# Nanobody variants against an LpdD-like protein

Our target was the LpdD-like chaperone-like domain-containing protein from Paenibacillus.

Target sequence: MSETYNEAVLPGADIRVEAIRQGRDWLFLVSGGDAHIGAVSTSWIEAGQWKVATHTVPGHREDELSAAMALHAAEALGTTVTVAAGIHYDKLRKEDIAEVVEQAWRRFTIELDRVSR

Starting nanobody, numbered sequentially along its chain: EVQLLESGGGEVQPGGSLRLSCAASGFRIRVYIMSWYRQAPGKQREWVSTIGLQGETKYAESVKGRFTISRDNAKNTLYLQMSSLRAEDTAVYYCATHYRRGNLTSPEGVSYWGQGTLVTVKP

Predicted complex (target, then binder):
């Protein structure tokens, strides 16, 4: 059974962000496409400095995204934040990568705004 | 619909003061790093100041000590208090948002731009 590619669907249109509270801290799940976990980052404050640590699944490239998002959200909320990112789209053109990253950030900051209220 | 609307520009004498405002709608500025940029006629848009998520501020060397960036998250508004204005401060001033990621002083790292407000410092 051959699959029909829907070229009219923009890459990143299905990105979802879910925030889960852990006490005063937060976990964010950022998923899109065939959303296998590619990286997990945690940001926390230590001696007045925000730190970040990342675990990356070999072969995946979400590490820069999850790290930047964890740090951003931790600073915005003033708490420890973990971001798990799994964003995978088959046959992604190079020009579409920037759009996927932009869509991920747009959806992430919307959810961050919601939980910060 | 995301919008940033600057106001408070105008004509002022050298040494004078102005307060710029940037009203945001469609999002809450609390979760964004916020900046001011400016563009003088015939020049590239240049970074002026940034205020971070924890209220930390940075300024371009040319404006240090004369400009103060601030934010009011309850009013969803960014401010730039300008004093000791000089002729070289004449420009259109833009409000901008960024993610924390990327080069905060580069216009390419901006997520949303305002429409701009003109500041003219008379010779």
């Amino acid at each position: 059974m051959s699959e029909t590619y829907n070229e009219a669907v923009l890459p990143g249109a299905d990105i979802r962000v879910e925030a889960i509270r852990q006490g005063r801290d937060w976990l964010f799940l950022v998923s899109g496409g065939d959303a296998h976990i590619g990286a997990v980052s945690t940001s926390w404050i230590e001696a007045g400095q925000w730190k970040v640590a990342t675990h990356t699944v070999p072969g995946h490239r979400e590490d820069e995204l999850s790290a930047a998002m964890a740090l951003h959200a931790a600073e915005a909320l003033g708490t420890t934040v973990t971001v798990a990112a799994g964003i995978h789209y088959d046959k992604l053109r190079k020009e579409d990568i920037a759009e996927v990253v932009e869509q991920a950030w747009r959806r992430f900051t919307i959810e961050l705004d919601r939980v910060s209220r | 619909e995301v919008q940033l609307l600057e106001s408070g520009g105008g004509e002022v004498q050298p040494g004078g003061s102005l307060r710029l405002s940037c009203a945001a709608s469609g999002f809450r500025i609390r979760v964004y790093i916020m900046s001011w940029y400016r563009q003088a006629p015939g020049k590239q848009r240049e970074w002026v100041s940034t205020i971070g998520l924890q209220g930390e501020t940075k300024y371009a060397e040319s404006v240090k000590g004369r400009f103060t960036i601030s934010r009011d998250n309850a009013k969803n508004t960014l401010y730039l208090q300008m004093s000791s204005l000089r002729a070289e401060d004449t420009a259109v001033y833009y409000c901008a948002t960024h993610y924390r990621r990327g080069n905060l002083t580069s216009p390419e790292g901006v997520s949303y731009w305002g429409q701009g407000t003109l500041v003219t410092v008379k010779p």

Every structure and outcome here came from a model's prediction, and none from an experiment.

## 1. V31Y and L53N

We began with a pair of replacements in the binder. V31, in CDR1, lay against target L112 and D113 and hydrogen-bonded through its backbone to target H72. L53, in CDR2, rested on target H72 and E75.

In the V31Y/L53N variant, predicted recognition of the target was far poorer, so the starting design remained the current lead. No reliable binding arrangement emerged. Tyrosine may have crowded a site suited to valine, or asparagine may have sacrificed a nonpolar contact.

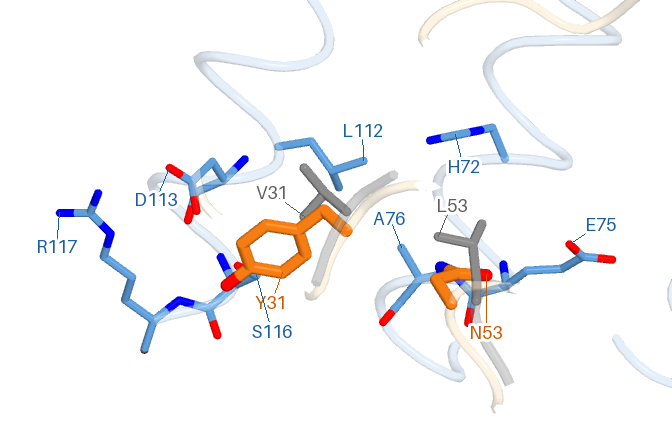
V31Y and L53N laid onto the earlier pose, with old side chains gray, new ones orange, and target residues, including H72, E75, L112 and D113, blue. The close-ups each come from a single predicted structure, whose polar contacts are dashed; only those that persist from model to model count as bonds in the text.

## 2. H98L and R101G

In the binder's CDR3, H98 only grazed target H72, and R101 had no consistent partner.

Following H98L and R101G, the nanobody was predicted to bind far less tightly, and its position on the target became uncertain. The old contacts did not explain that loss, although a flexible glycine or the removal of histidine could have changed the loop's shape.

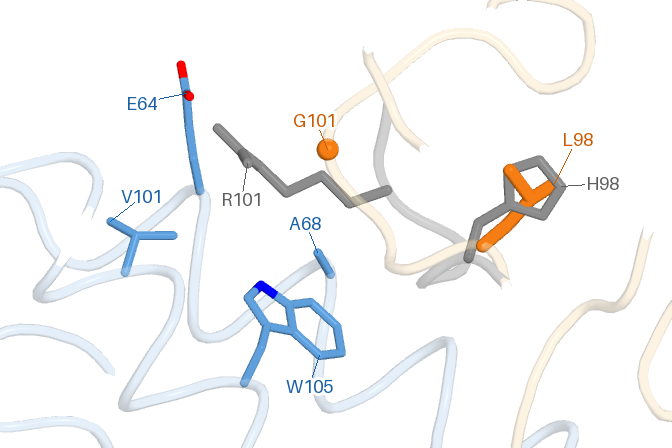
H98L and R101G overlaid on the earlier pose, near target E64, A68, V101 and W105.

## 3. R101L

Here binder R101, still without a regular target contact, was exchanged on its own for nonpolar leucine.

The R101L variant was expected to bind far less strongly, and it gave no dependable complex. This time we could attribute the loss to position 101. Perhaps the arginine's charge favored association with acidic target residues, or helped maintain the loop.

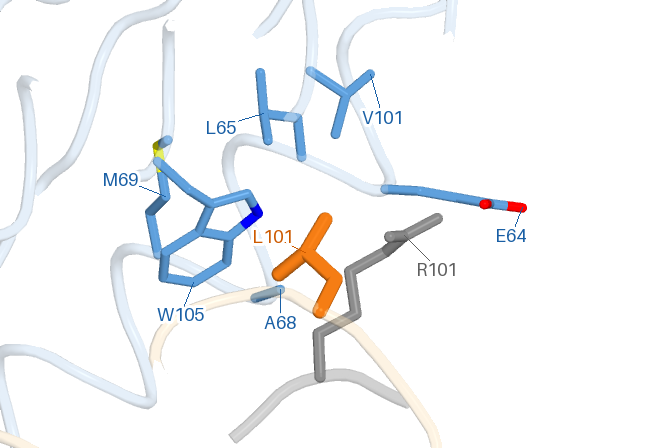
R101L overlaid on the earlier pose, near target E64, L65, A68, M69, V101 and W105.

## 4. R30E and V31D

Back in CDR1, binder R30 hydrogen-bonded to the backbone of target S116, while V31 sat against target L112 and D113. Both became acidic.

Engineered into the current lead, R30E and V31D greatly loosened predicted binding, leaving no well-defined interface. Either could have been responsible: glutamate cannot donate arginine's hydrogen bonds, and aspartate would bring a negative charge close to target D113.

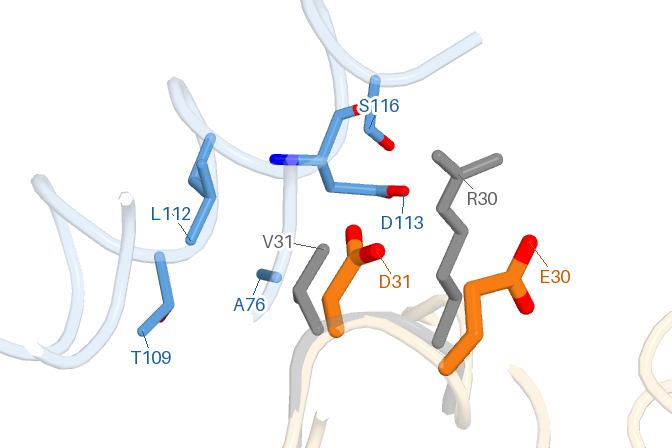
R30E and V31D overlaid on the earlier pose, near target A76, L112, D113 and S116.

## 5. R28K

Binder R28, in CDR1, leaned on target D113, close to the like charge of target R117. Lysine kept that positive charge.

There was reason to expect that R28K made binding far weaker. The nanobody could no longer be placed with confidence. Charge alone was apparently insufficient, perhaps because lysine lacks arginine's flat, broad polar group.

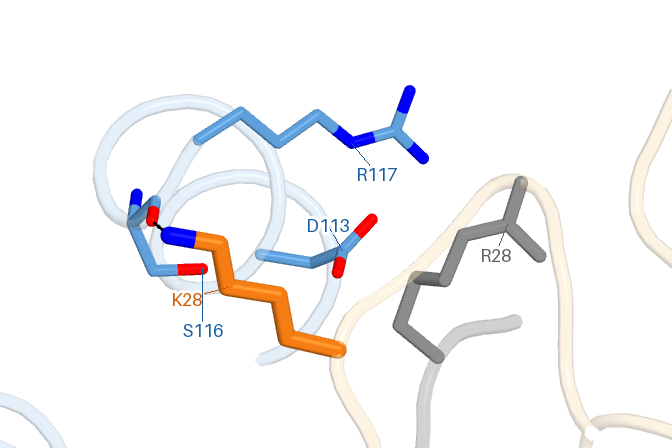
R28K beside target D113, S116 and R117.

## 6. R28N

The same arginine, next to target D113 and R117, now became a shorter, neutral asparagine.

In the R28N variant, predicted recognition was essentially intact, and the current lead stayed unchanged. N28 hydrogen-bonded to target S116 and, through its backbone, to D113. Elsewhere, binder Y99 lost its hydrogen bond and packing with target E102, so gains and losses may have cancelled. Position 28 evidently did not require a charge, and its flat amide may have offered something lysine could not.

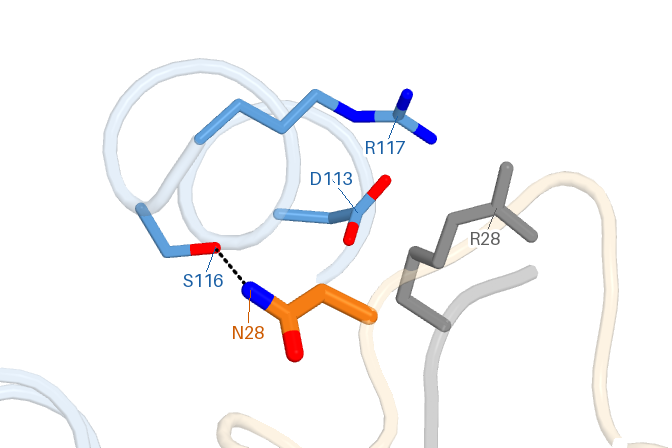
R28N beside target D113, S116 and R117.

## 7. V31I and Y112W

Two binder side chains grew here. V31 rested on target L112 and D113, while the binder's own Y112, in CDR3, just brushed target R106.

Following V31I and Y112W, computed binding was far less tight, with no trustworthy arrangement to inspect. Position 31 may have lacked room for even one more carbon, but the tryptophan could equally have caused the loss.

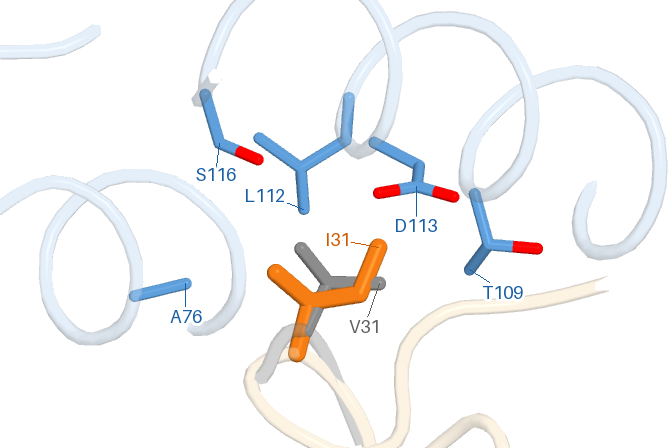
V31I among target A76, T109, L112, D113 and S116.

## 8. R101G and N103S

Neither R101 nor N103 in the binder's CDR3 held a lasting contact with the target, and both became smaller.

The R101G/N103S variant was predicted to bind far less strongly, and its placement was unresolved. The serine's effect could not be separated out, but every variant so far that removed R101 had fared poorly.

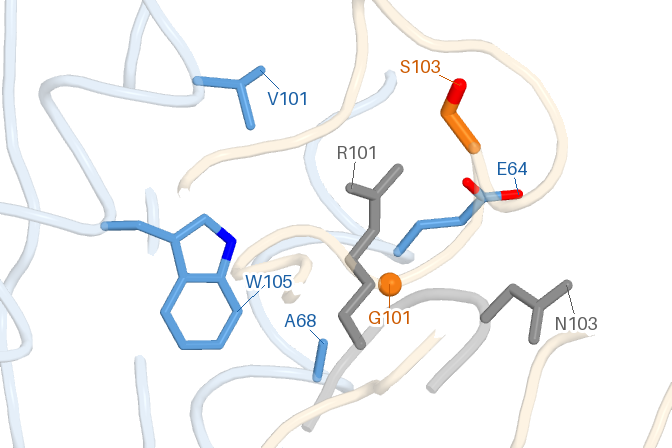
R101G and N103S, with target E64, A68, V101 and W105.

## 9. Q54I

Binder Q54, in CDR2, hydrogen-bonded to the backbone of target E75. Isoleucine offered a branched, nonpolar side chain instead.

Engineered into the current lead, Q54I tightened predicted binding, and it was carried forward. I54 settled against target E75, and binder I33 gained a contact with target H72. A closer fit along this helix probably outweighed the lost hydrogen bond. Even a glutamate has a hydrocarbon stretch that a nonpolar neighbor can cover.

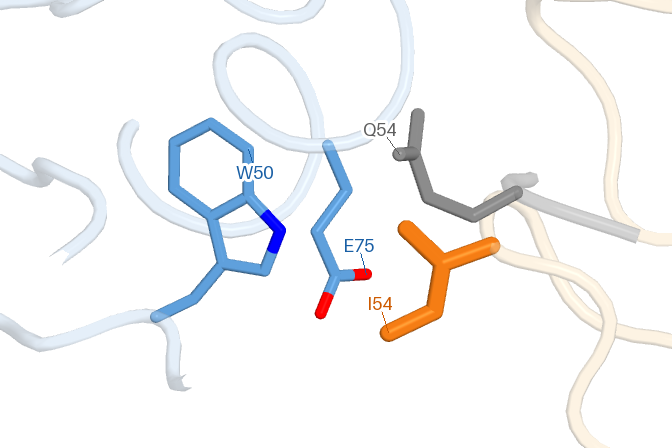
Q54I beside target W50 and E75.

## 10. R30N

In the new lead, binder R30 hydrogen-bonded to the backbone of target A76 and L77. It was exchanged for asparagine.

The prediction gave reason to expect far weaker binding with R30N, and it yielded no convincing complex. Asparagine can also donate hydrogen bonds, but it probably lacked the reach to meet those backbone groups.

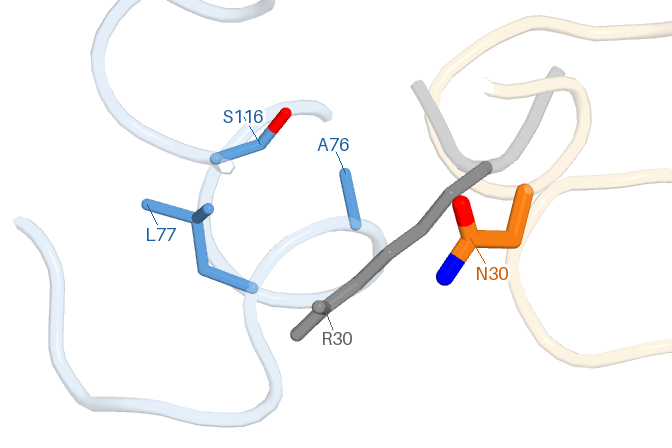
R30N overlaid on the earlier pose, near target A76, L77 and S116.

## 11. M34L

Binder M34, in CDR1, made no sustained contact with the target. Leucine kept the position hydrophobic.

In the M34L variant, modelled recognition was better, and this replacement joined Q54I in the current lead. L34 had no regular target partner either, so its contacts did not explain the gain. This position usually faces a nanobody's core, where leucine may have supported the binding loops better.

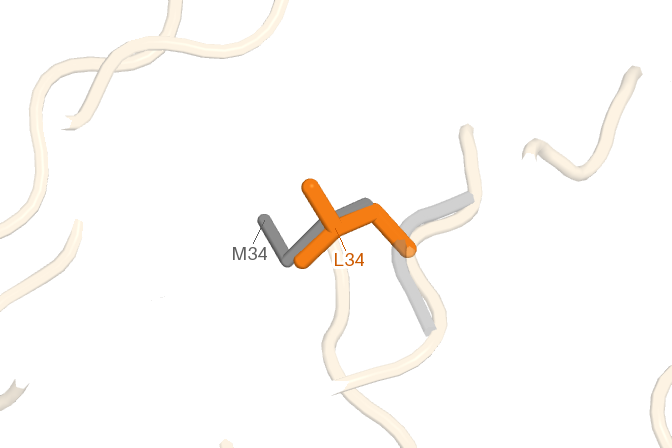
M34L, with no target residue close enough to be drawn.

## 12. R30G and R101Q

By now, binder R30 hydrogen-bonded to the backbone of target A76, L77 and S116, and binder R101 formed a salt bridge with target E75.

Following R30G and R101Q, the nanobody was expected to bind far less tightly, and no clear binding mode remained. Glycine removed the side chain that reached the target backbone, and neutral glutamine could not form a salt bridge. Both losses plausibly contributed, given the earlier single replacements.

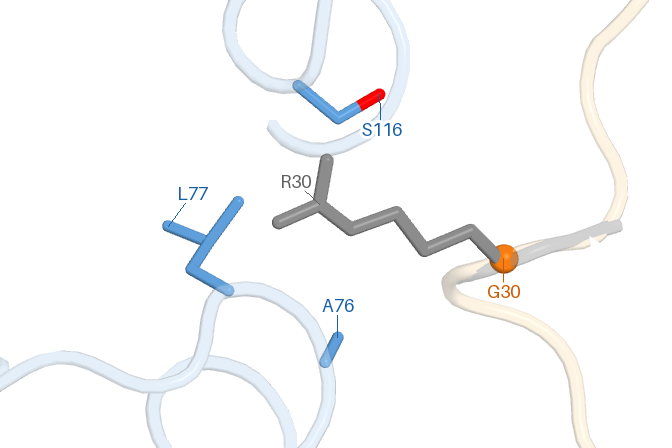
R30G overlaid on the earlier pose, near target A76, L77 and S116.

## 13. L104A and E108S

Farther along the binder's CDR3, neither L104 nor E108 consistently met the target. Both were shortened.

The L104A/E108S variant was predicted to bind more strongly and became the current lead. The new residues also lacked stable target contacts, so the benefit was presumably indirect. Less bulk or less negative charge might have favored the loop's bound shape, but neither replacement was tested alone.

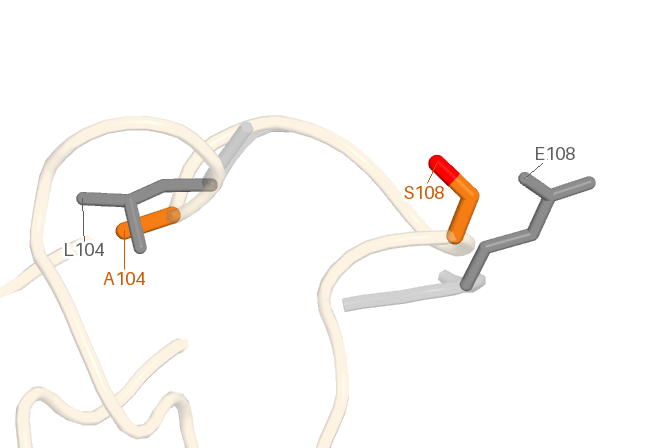
L104A and E108S, with no target residue close enough to be drawn.

## 14. F27Y

Binder F27, in CDR1, lightly brushed target D113 and R117. Tyrosine added just a hydroxyl group.

Introduced into the current lead, F27Y greatly loosened modelled binding. Y27 still skimmed target D113, and binder Y99 even gained a hydrogen bond to target R106, so the contacts offered little explanation. The hydroxyl may have disturbed how the ring sat within the nanobody.

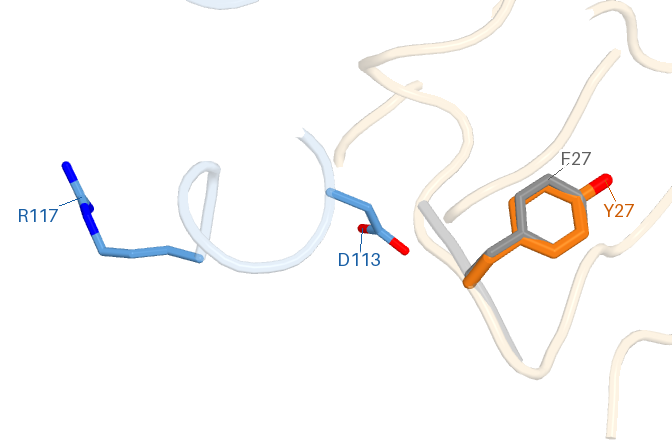
F27Y beside target D113 and R117.

## 15. L53Y and R100L

Binder L53 was nestled against target H72, E75 and A76, while R100, in CDR3, lay against target W105.

There was reason to expect that L53Y with R100L made binding far weaker. The nanobody adopted a different pose, with Y53 against target A98, V101 and E102, and L100 against target R106. The larger ring may not have fitted the old site, or losing the arginine's contact with tryptophan may have released CDR3.

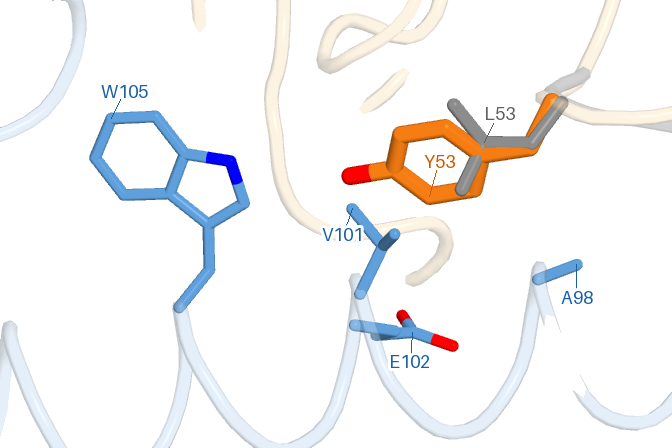
L53Y near target A98, V101, E102 and W105, with the old binder laid onto the new pose.

## 16. Y99V

Binder Y99, in CDR3, spread across target E102, W105, R106 and T109, and its backbone hydrogen-bonded to target H72.

In the Y99V variant, predicted recognition was far poorer. The nanobody shifted, bringing V99 against target I97 and A98. Binder R28 lost its packing with target D113, and R30 its bond to the target S116 backbone. Valine was probably too small to span the helical surface that tyrosine had covered.

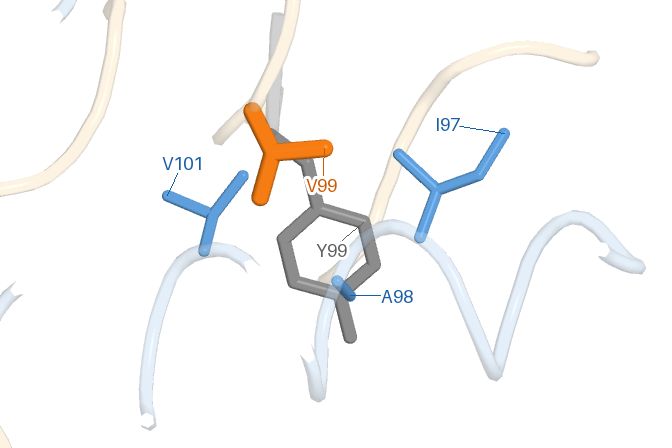
Y99V near target I97, A98 and V101, with the old binder laid onto the new pose.

## 17. G26Y and Y32T

In CDR1, binder G26 made only glancing contact with target R117, and Y32 rested on target T109.

Following G26Y and Y32T, binding was computed to be far less tight, with no settled orientation. The loop may have needed glycine's backbone freedom, or threonine may have fallen short of target T109.

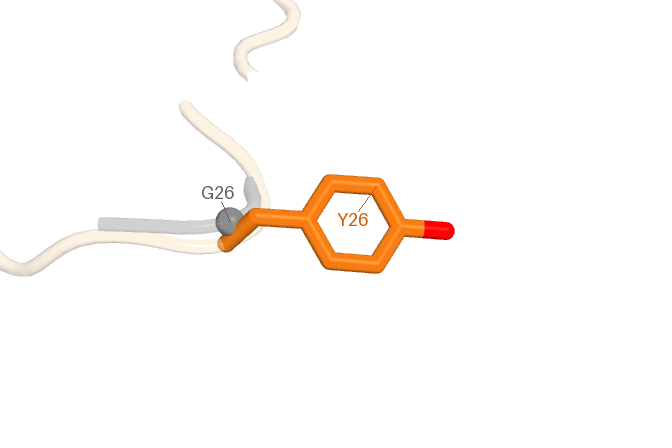
G26Y overlaid on the earlier pose, with no target residue close enough to be drawn.

## 18. V31M and Y99R

Binder V31 fitted among target A76, L112 and D113, and Y99 covered target E102, W105, R106 and T109. Both backbones hydrogen-bonded to target H72.

The V31M/Y99R variant was expected to bind far less strongly, and no credible complex formed in the prediction. Methionine might have overfilled the valine site, while arginine would have traded an aromatic ring for a positive charge beside target R106.

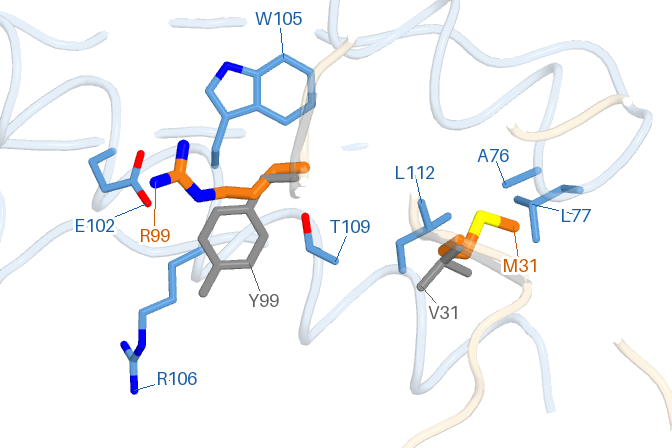
V31M and Y99R overlaid on the earlier pose, near target A76, W105, R106 and L112.

## 19. R100G

Binder R100 lay against the ring of target W105, and glycine removed its side chain entirely.

Built into the current lead, R100G greatly loosened predicted binding. G100 only skimmed target E102 and W105. Binder R28 also lost its packing with target D113, R30 its bond to target S116, and Y99 its backbone bond to target H72. Losses this widespread suggested that R100 helped seat both CDR3 and CDR1.

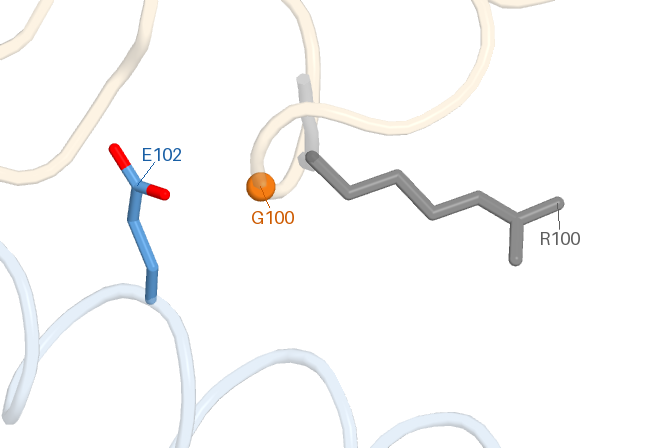
R100G near target E102, with the old binder laid onto the new pose.

## What this target wanted from a binder

The best design carried M34L, Q54I, L104A and E108S. It was predicted to bind far better than the starting nanobody, with a confidently modelled interface.

Final sequence: EVQLLESGGGEVQPGGSLRLSCAASGFRIRVYILSWYRQAPGKQREWVSTIGLIGETKYAESVKGRFTISRDNAKNTLYLQMSSLRAEDTAVYYCATHYRRGNATSPSGVSYWGQGTLVTVKP

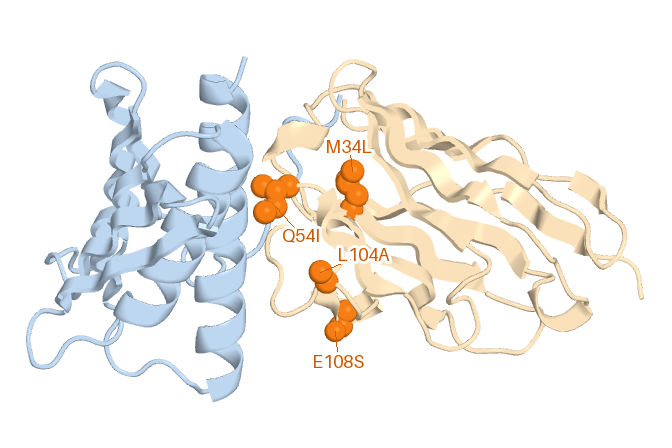
The final complex, with the target pale blue, the binder pale orange, and side chains that differ from the start as orange spheres.

On this mostly helical site, the predictions favored an aromatic residue followed by two arginines in CDR3. Binder Y99 covered target E102, W105, R106 and T109, R100 lay against target W105, and R101 paired with target E75.

In CDR1, they favored a long hydrogen-bond donor at position 30, reaching the backbone of target A76 and S116, and a compact valine at 31. The backbones of binder V31 and Y99 both bonded to target H72. Position 28 accepted arginine or asparagine. In CDR2, aliphatic side chains were favored, with L53 against target H72, E75 and A76, and I54 against target W50 and E75. Away from direct contact, binder L34 and the A104/S108 pair improved predicted binding.

The predictions argued most clearly against shortening binder R30, Y99 or R100, removing the charge of R101, or placing lysine at 28 or tyrosine at 27. Extra bulk or polarity at 31 and 53 also looked unfavorable, although that evidence came only from paired replacements.